# Side-chain changes in a nanobody against a Fusarium cyanovirin-N domain protein

## The target surface

The nanobody covered a patch of β-strands and adjoining loops on a cyanovirin-N domain-containing protein from Fusarium, where aspartates and lysines lay among hydrophobic side chains. No experiment stands behind the structures or binding outcomes described here; all were computed.

Target sequence: MLSKTFFMTLLALGVSAAPLDAEVQKDNLDKRCDWNDLHGQISCGYFSVIMSFDDIKVRGDGWSEKFKIDCSREWSSLSIPRLPWTIEFHPGNACDGTNYDNMWIKYADTTLDIPSDTRCGAVGKNNVLRRCIIADKK

Starting nanobody (VHH, 118 residues): QVQLVESGGGLVQPGGSLRLSCAASGFTFSDRAMIWVRQAPGKGPEWIAYIYRTGRTYRDDSTKGRFTISRDNAKNTLYLQMTSLKPEDTALYYCARPSVDAEGGEYRGPGTQVTVSS

Here is the predicted structure of the unmutated complex.
Amino acid sequence: MLSKTFFMTLLALGVSAAPLDAEVQKDNLDKRCDWNDLHGQISCGYFSVIMSFDDIKVRGDGWSEKFKIDCSREWSSLSIPRLPWTIEFHPGNACDGTNYDNMWIKYADTTLDIPSDTRCGAVGKNNVLRRCIIADKK
Amino acid sequence: QVQLVESGGGLVQPGGSLRLSCAASGFTFSDRAMIWVRQAPGKGPEWIAYIYRTGRTYRDDSTKGRFTISRDNAKNTLYLQMTSLKPEDTALYYCARPSVDAEGGEYRGPGTQVTVSS
């Protein structure tokens, strides 16, 4: 497994740690996107995927779905009724608890390598979680 | 409600040993990865050891085999066995459960103080 340096050096890709479940002020969601507001980005044609070592939360405007990471498979298809395509999730080395190598997502024409994609970053205390922000392609 | 409560800290001489425990409740302990973190005065938190739900463990190289994480799923308890303690190991030690549901990304206990001094 990677050392504590693994957690700390991955901070270079980090987004400011904002609570994923923070309440949204809904009165701003009808008019325009705020690219710096997580909830605004969600309401403006984006969704977020946050991952721990054990579970995944997918969150959009007014909804969320949670999945356990299934390590009996090389990859999982995450079906979310409010999205037009399924999410193809590849846990990679997370199933061994070693690192984030080979962890990636495919959604429609978008592919994100979780440890390196600029749409993804480390979040949470101790930076053990990953969060990606993805266009919903509706 | 998730609760994590650490115990087993205290004052110990250099070269000594301690076993820390973390009692878990409010969730299915056997389904979750757990970590030990320490925070020394004036420093940021420092991840020490990780144990995956399968029992596979990972340790920070700076402890160089002196610290061993383990779990007893039947007792809902996480352990940290510490040996060959040095003054540099003086810190507040806490256990945590990383989670997509937790504010801040983890549930943690209040910690147990370990002080290594002659």

Numbering is sequential along each chain and follows no antibody scheme. All changes were made in the binder, and each variant was compared with its parent, the best design up to that point.

## CDR contacts with the target's Phe53, Thr98 and lysines

For Y50F/Y52K/E103F, the prediction was reduced binding. In the parent, the CDR2 residues Tyr50 and Tyr52 lay against target Phe53, while binder Glu103 had no steady partner. The variant could not be placed reliably on the target, so the loss could not be traced to any one change.

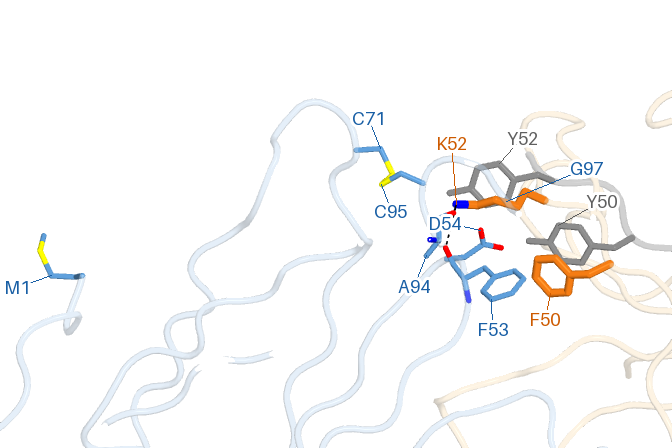
Y52K and Y50F near target Phe53, Asp54 and Cys95, with old side chains in gray, new ones in orange and target residues in blue. In every panel, a dashed line is a polar contact in that particular model; a bond that most other predictions lack is treated as absent in the text.

In the G104D variant, predicted recognition of the target was intact. Binder Asp104 kept the glycine's backbone-to-backbone hydrogen bond with target Lys125 and also rested against that lysine, while binder Tyr52 gained a hydrogen bond to the backbone of target Ala94. The new carboxylate formed no salt bridge, perhaps explaining the lack of benefit, and glycine was retained.

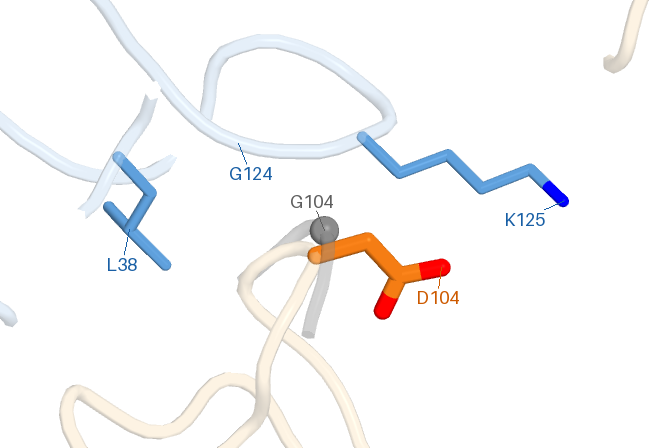
G104D beside target Leu38, Gly124 and Lys125.

Judged against the parent, the A33L/D101Q/E106Q variant had a looser modelled hold. In the parent, binder Ala33 made a backbone hydrogen bond to target Asp54, binder Asp101 formed salt bridges with target Lys57 and Lys66, and binder Glu106 hydrogen-bonded to target Asn126. No dependable pose emerged. Neutralizing acids beside lysines may have been costly, although the bulkier leucine could also have contributed.

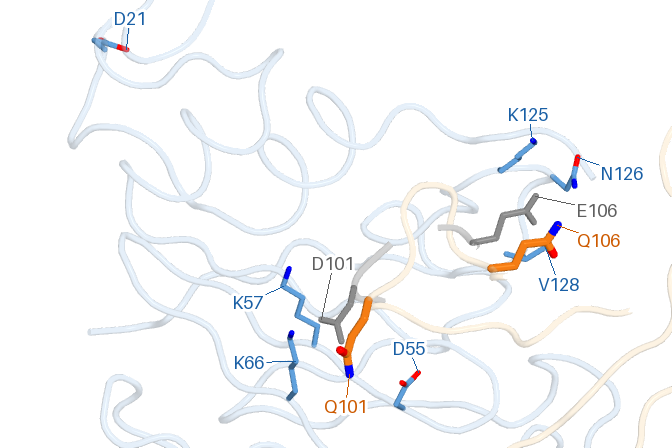
D101Q and E106Q with target Lys57, Lys66, Lys125 and Asn126.

D101Y appeared detrimental to predicted binding. This change isolated the binder aspartate that paired with target Lys57 and Lys66. The variant's placement was uncertain, but a large, neutral tyrosine cannot form those salt bridges, suggesting that the acid was useful despite lying near target Asp55.

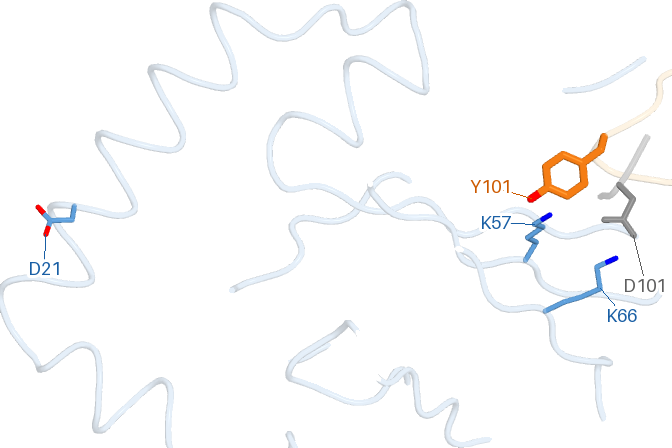
D101Y near target Asp21, Lys57 and Lys66.

Taken as a set, D31L/Y58I/G104N was predicted to disfavor binding. Binder Asp31 had paired with target Lys68, binder Tyr58 had leaned on target Met1 and Thr98, and binder Gly104 had bonded to the backbone of target Lys125. Loss of the charge or the aromatic ring was a plausible cause, but the changes were not separated and no credible arrangement was found.

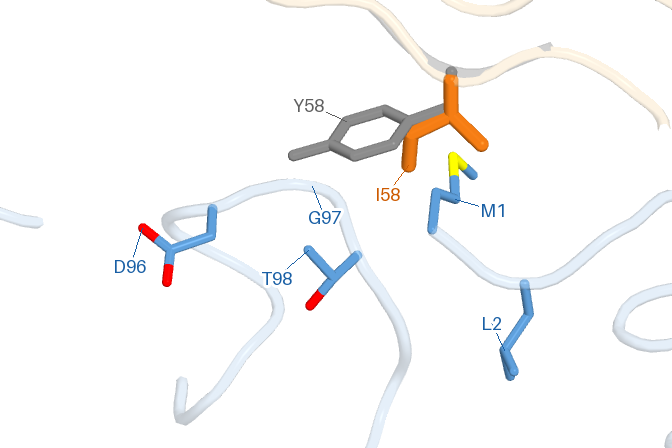
Y58I, with the variant laid onto the parent's pose, near target Met1, Asp96 and Thr98.

The computed consequence of R56T was preserved binding. Binder Arg56 had rested against target Thr98 without forming a salt bridge, which may explain why a short, neutral threonine was tolerated. The variant's pose was uncertain, however, leaving this reading tentative, and arginine was kept.

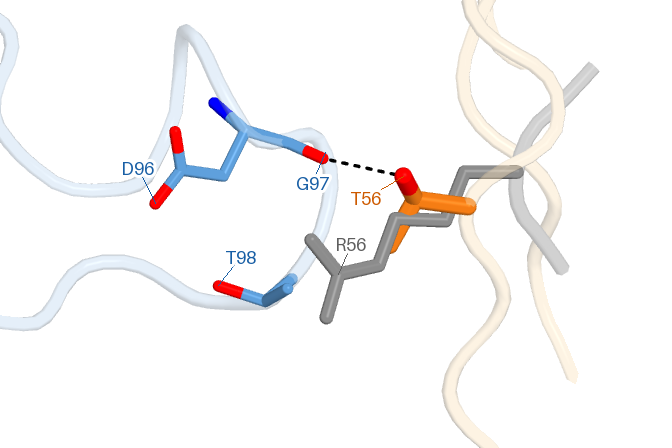
R56T beside target Asp96, Gly97 and Thr98.

## The loops around target Asp55 and Asp96

For S99D, the prediction was enhanced binding, and this variant became the parent. Ser99 in CDR3 had only grazed target Asp55 and Leu129. The new aspartate sat near target Asp55, a like-charge pairing that did not itself explain the gain. The benefit may have been indirect, since binder Arg32 acquired a salt bridge with target Asp54.

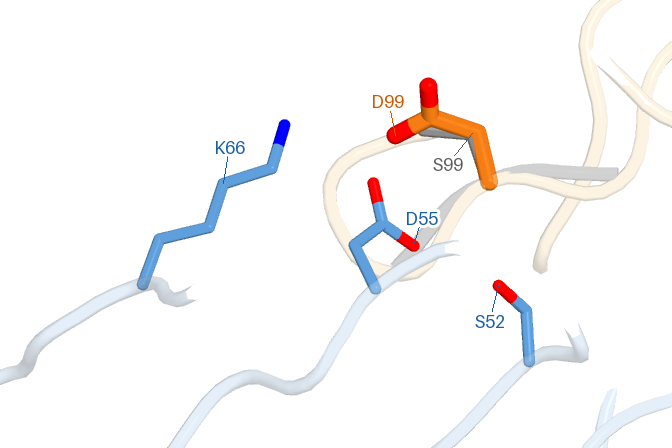
S99D near target Ser52, Asp55 and Lys66.

In the D31N/D101E/A102E variant, predicted recognition was far poorer. In this parent, binder Asp31 and Ala102 only brushed target Asp54 and His39, respectively, whereas binder Asp101 still bridged target Lys57 and Lys66. The variant had no reliable pose. Glutamate kept the charge at position 101, so its extra length or either accompanying change could have been responsible.

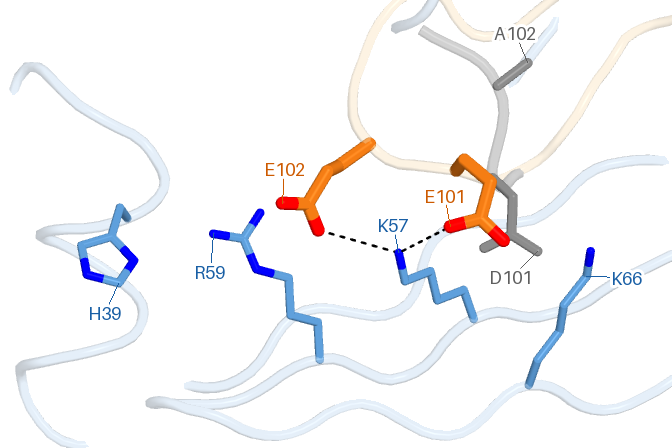
D101E and A102E with target His39, Lys57, Arg59 and Lys66.

Compared with the parent, the Y52G variant had a firmer modelled hold, and it was carried forward. Binder Tyr52 had contacted target Phe53, Cys95, Asp96 and Gly97 and hydrogen-bonded to the backbone of Ala94. Glycine only skimmed target Asp96 and Gly97, so the contacts did not account for the improvement. Removing the ring possibly let CDR2 settle more comfortably against the target's short helical segment.

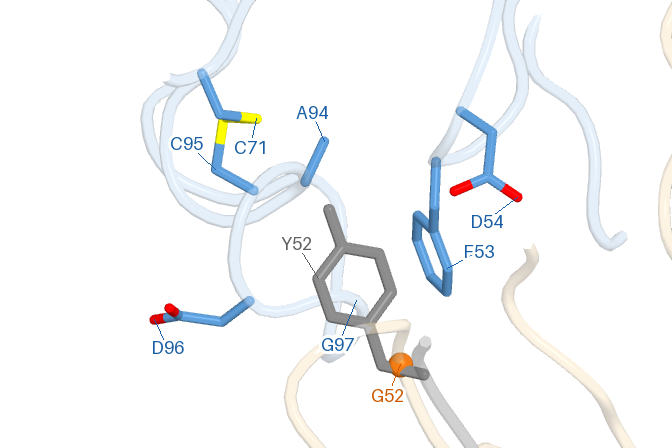
Y52G beside target Phe53, Ala94, Cys95, Asp96 and Gly97.

R53V/D99H/V100H appeared highly detrimental to predicted binding. Binder Arg53 had formed a salt bridge with target Asp54 and a hydrogen bond to the backbone of target Phe53. Binder Asp99 had lain near target Asp55, and binder Val100 had nestled among target Ile50, Met51, Ser52, Asp55, Lys57 and Lys66. The variant could not be positioned with confidence, probably because charge pairing and close packing were disturbed together.

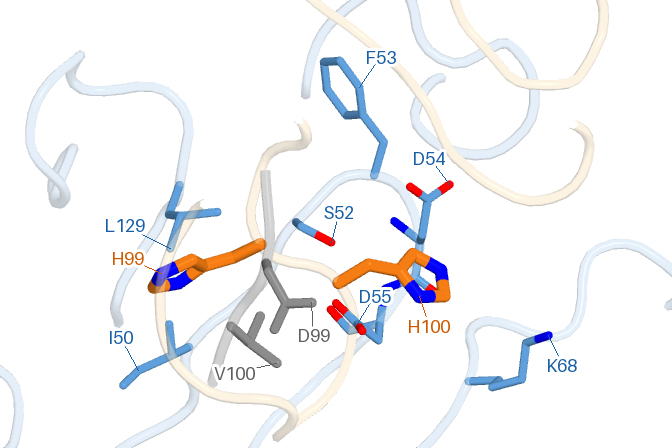
V100H and D99H, with the variant laid onto the parent's pose, near target Ile50, Ser52, Asp55 and Leu129.

## The face spanning target Phe53, Asp54 and Val128

Taken on its own, P98S was predicted to disfavor binding. Pro98 in CDR3 had pressed against target Val128, whereas serine scarcely reached Val128 or Leu129. Binder Ile35 and Tyr58 found contacts with target Val128 and Asn99, respectively, but binder Asp31 lost its salt bridge to target Lys68 and binder Gly104 its backbone bond to target Lys125. Proline probably supplied both a nonpolar surface and a restraint on loop shape.

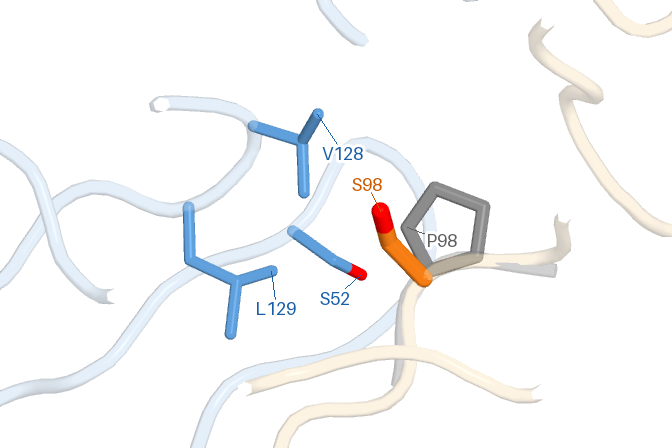
P98S near target Ser52, Val128 and Leu129.

The computed consequence of R32H was weakened binding. Arg32 in CDR1 had lain against target Asp54 and paired with Asp55, whereas the shorter, mostly neutral histidine made no lasting contact. The pose shifted, bringing binder Ile35 and Trp47 onto target Val128 and binder Tyr50 into a hydrogen bond with target Ser52. These gains apparently did not offset the polar links lost from binder Asp31 to target Lys68 and from binder Ala33 and Arg53 to target Asp54.

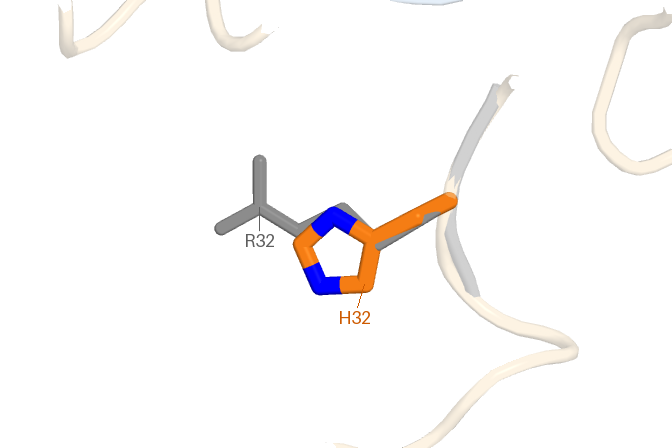
R32H, with the parent laid onto the variant's pose and no target residue close enough to be drawn.

For R53H, the prediction was sharply reduced binding. Arg53 in CDR2 had engaged both the carboxylate of target Asp54 and the backbone of target Phe53, and the variant yielded no trustworthy pose. Histidine probably lacked the reach and steady positive charge for that role, in keeping with the poor result of the earlier variant containing R53V.

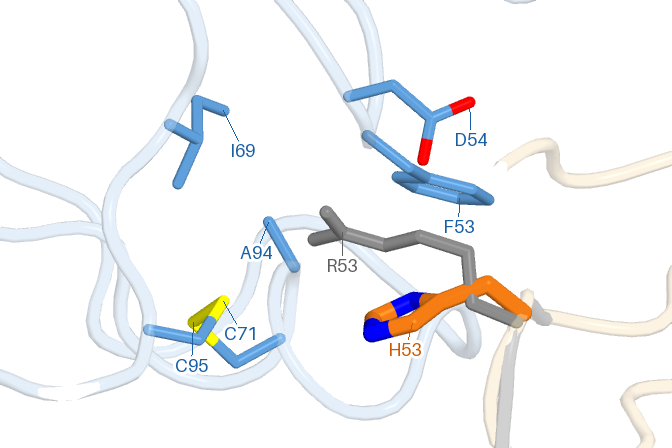
R53H, with the variant laid onto the parent's pose, near target Phe53, Asp54 and Ile69.

In the V100M variant, modelled recognition was poorer. Methionine kept valine's contacts with target Ile50, Met51 and Asp55 but exchanged Ser52, Lys57 and Lys66 for Ile56 and Leu129. The binder shifted, its Ile35 meeting target Val128 and its Trp47 meeting target Phe53 and Asn126. Meanwhile, CDR1 residues Asp31, Arg32 and Ala33 lost their polar links to target Lys68, Asp55 and Asp54, respectively. The site seemed to suit a compact, branched side chain better than a long, flexible one.

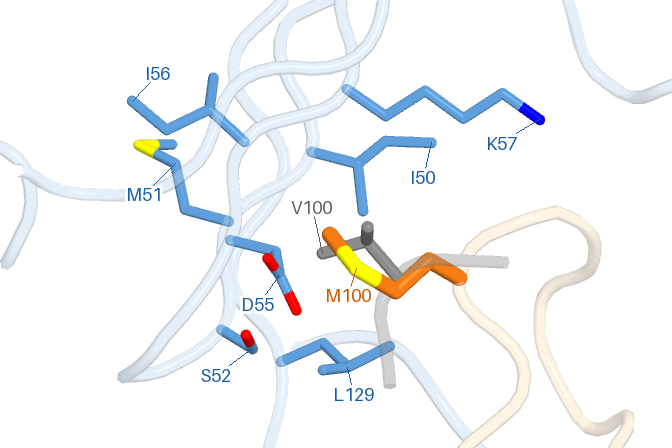
V100M among target Ile50, Met51, Asp55, Ile56 and Leu129.

Relative to the parent, the I35P variant had a much looser predicted hold. Binder Ile35 had made only marginal contact with target Asn126 and Val128, too little to explain the loss, and the variant's placement was unresolved. Proline lacks a backbone NH and may have distorted the nanobody strand at the end of CDR1.

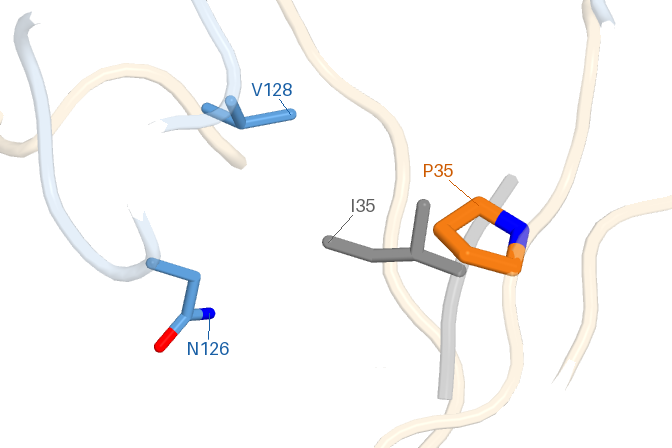
I35P near target Asn126 and Val128.

A33S/Y50K/T54N appeared highly beneficial to predicted binding and was kept. Binder Ser33 retained alanine's contact with target Phe53 and its backbone bond to target Asp54, and added a further hydrogen bond to that aspartate. Binder Lys50 stayed against target Phe53 but gave up the tyrosine's contact with Val128.

Where binder Thr54 had only grazed target Cys95 and Asp96, asparagine hydrogen-bonded to Asp96, and binder Gly52 gained a backbone-to-backbone bond with the same residue. Better hydrogen bonding to the target's aspartates plausibly underlay the gain, although no single change could be credited.

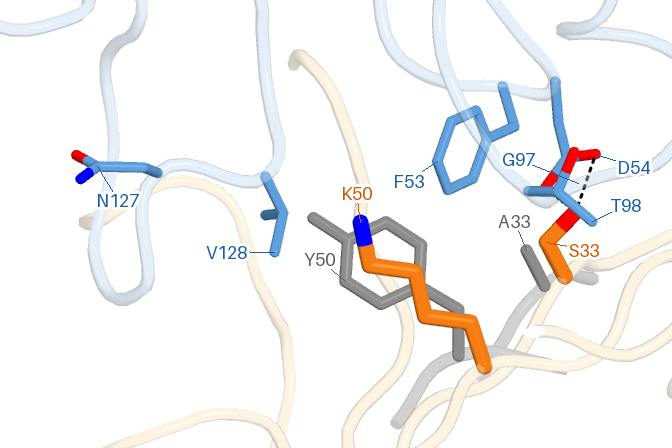
Y50K and A33S with target Phe53, Asp54, Thr98 and Val128.

## The interface as a whole

The best design combined A33S/Y50K/Y52G/T54N/S99D. It was predicted to bind far better than the starting nanobody, and its interface was modelled with confidence.

Final sequence: QVQLVESGGGLVQPGGSLRLSCAASGFTFSDRSMIWVRQAPGKGPEWIAKIGRNGRTYRDDSTKGRFTISRDNAKNTLYLQMTSLKPEDTALYYCARPDVDAEGGEYRGPGTQVTVSS

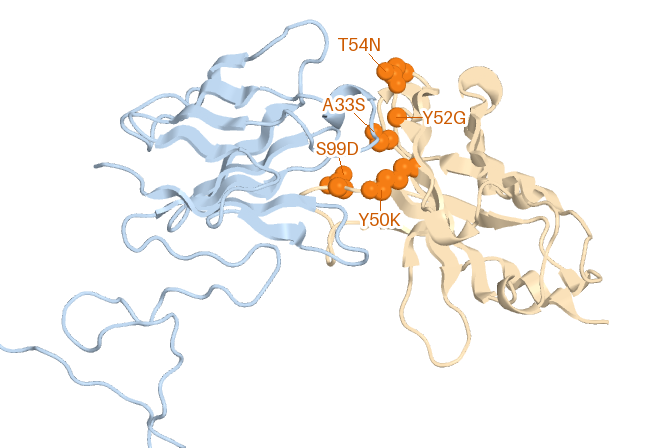
The whole final complex, with the target in pale blue, the binder in pale orange and side chains that differ from the start as orange spheres.

In CDR3, the predictions favored compact, nonpolar Val100 against the strands around target Ile50 and Asp55, with binder Pro98 against target Val128. Aspartates flanked the valine: binder Asp101 paired with target Lys57 and Lys66, and in the final model binder Asp99 also reached Lys66.

In CDR1 and CDR2, they favored long, positive side chains, with binder Arg32 facing target Asp54 and Asp55 and binder Arg53 facing Asp54. Glycine was preferred to tyrosine at binder position 52, near target Asp96. The binder's hydrogen-bonding Ser33 and Asn54, together with Lys50, were supported only as a group.

The predictions argued against histidine at binder positions 32 and 53, serine at 98, a longer side chain such as methionine at 100, tyrosine at 101 and proline at 35. Overall, they favored a binder that met the target's aspartates and lysines with opposite charges and hydrogen bonds around a small, closely fitted hydrophobic contact.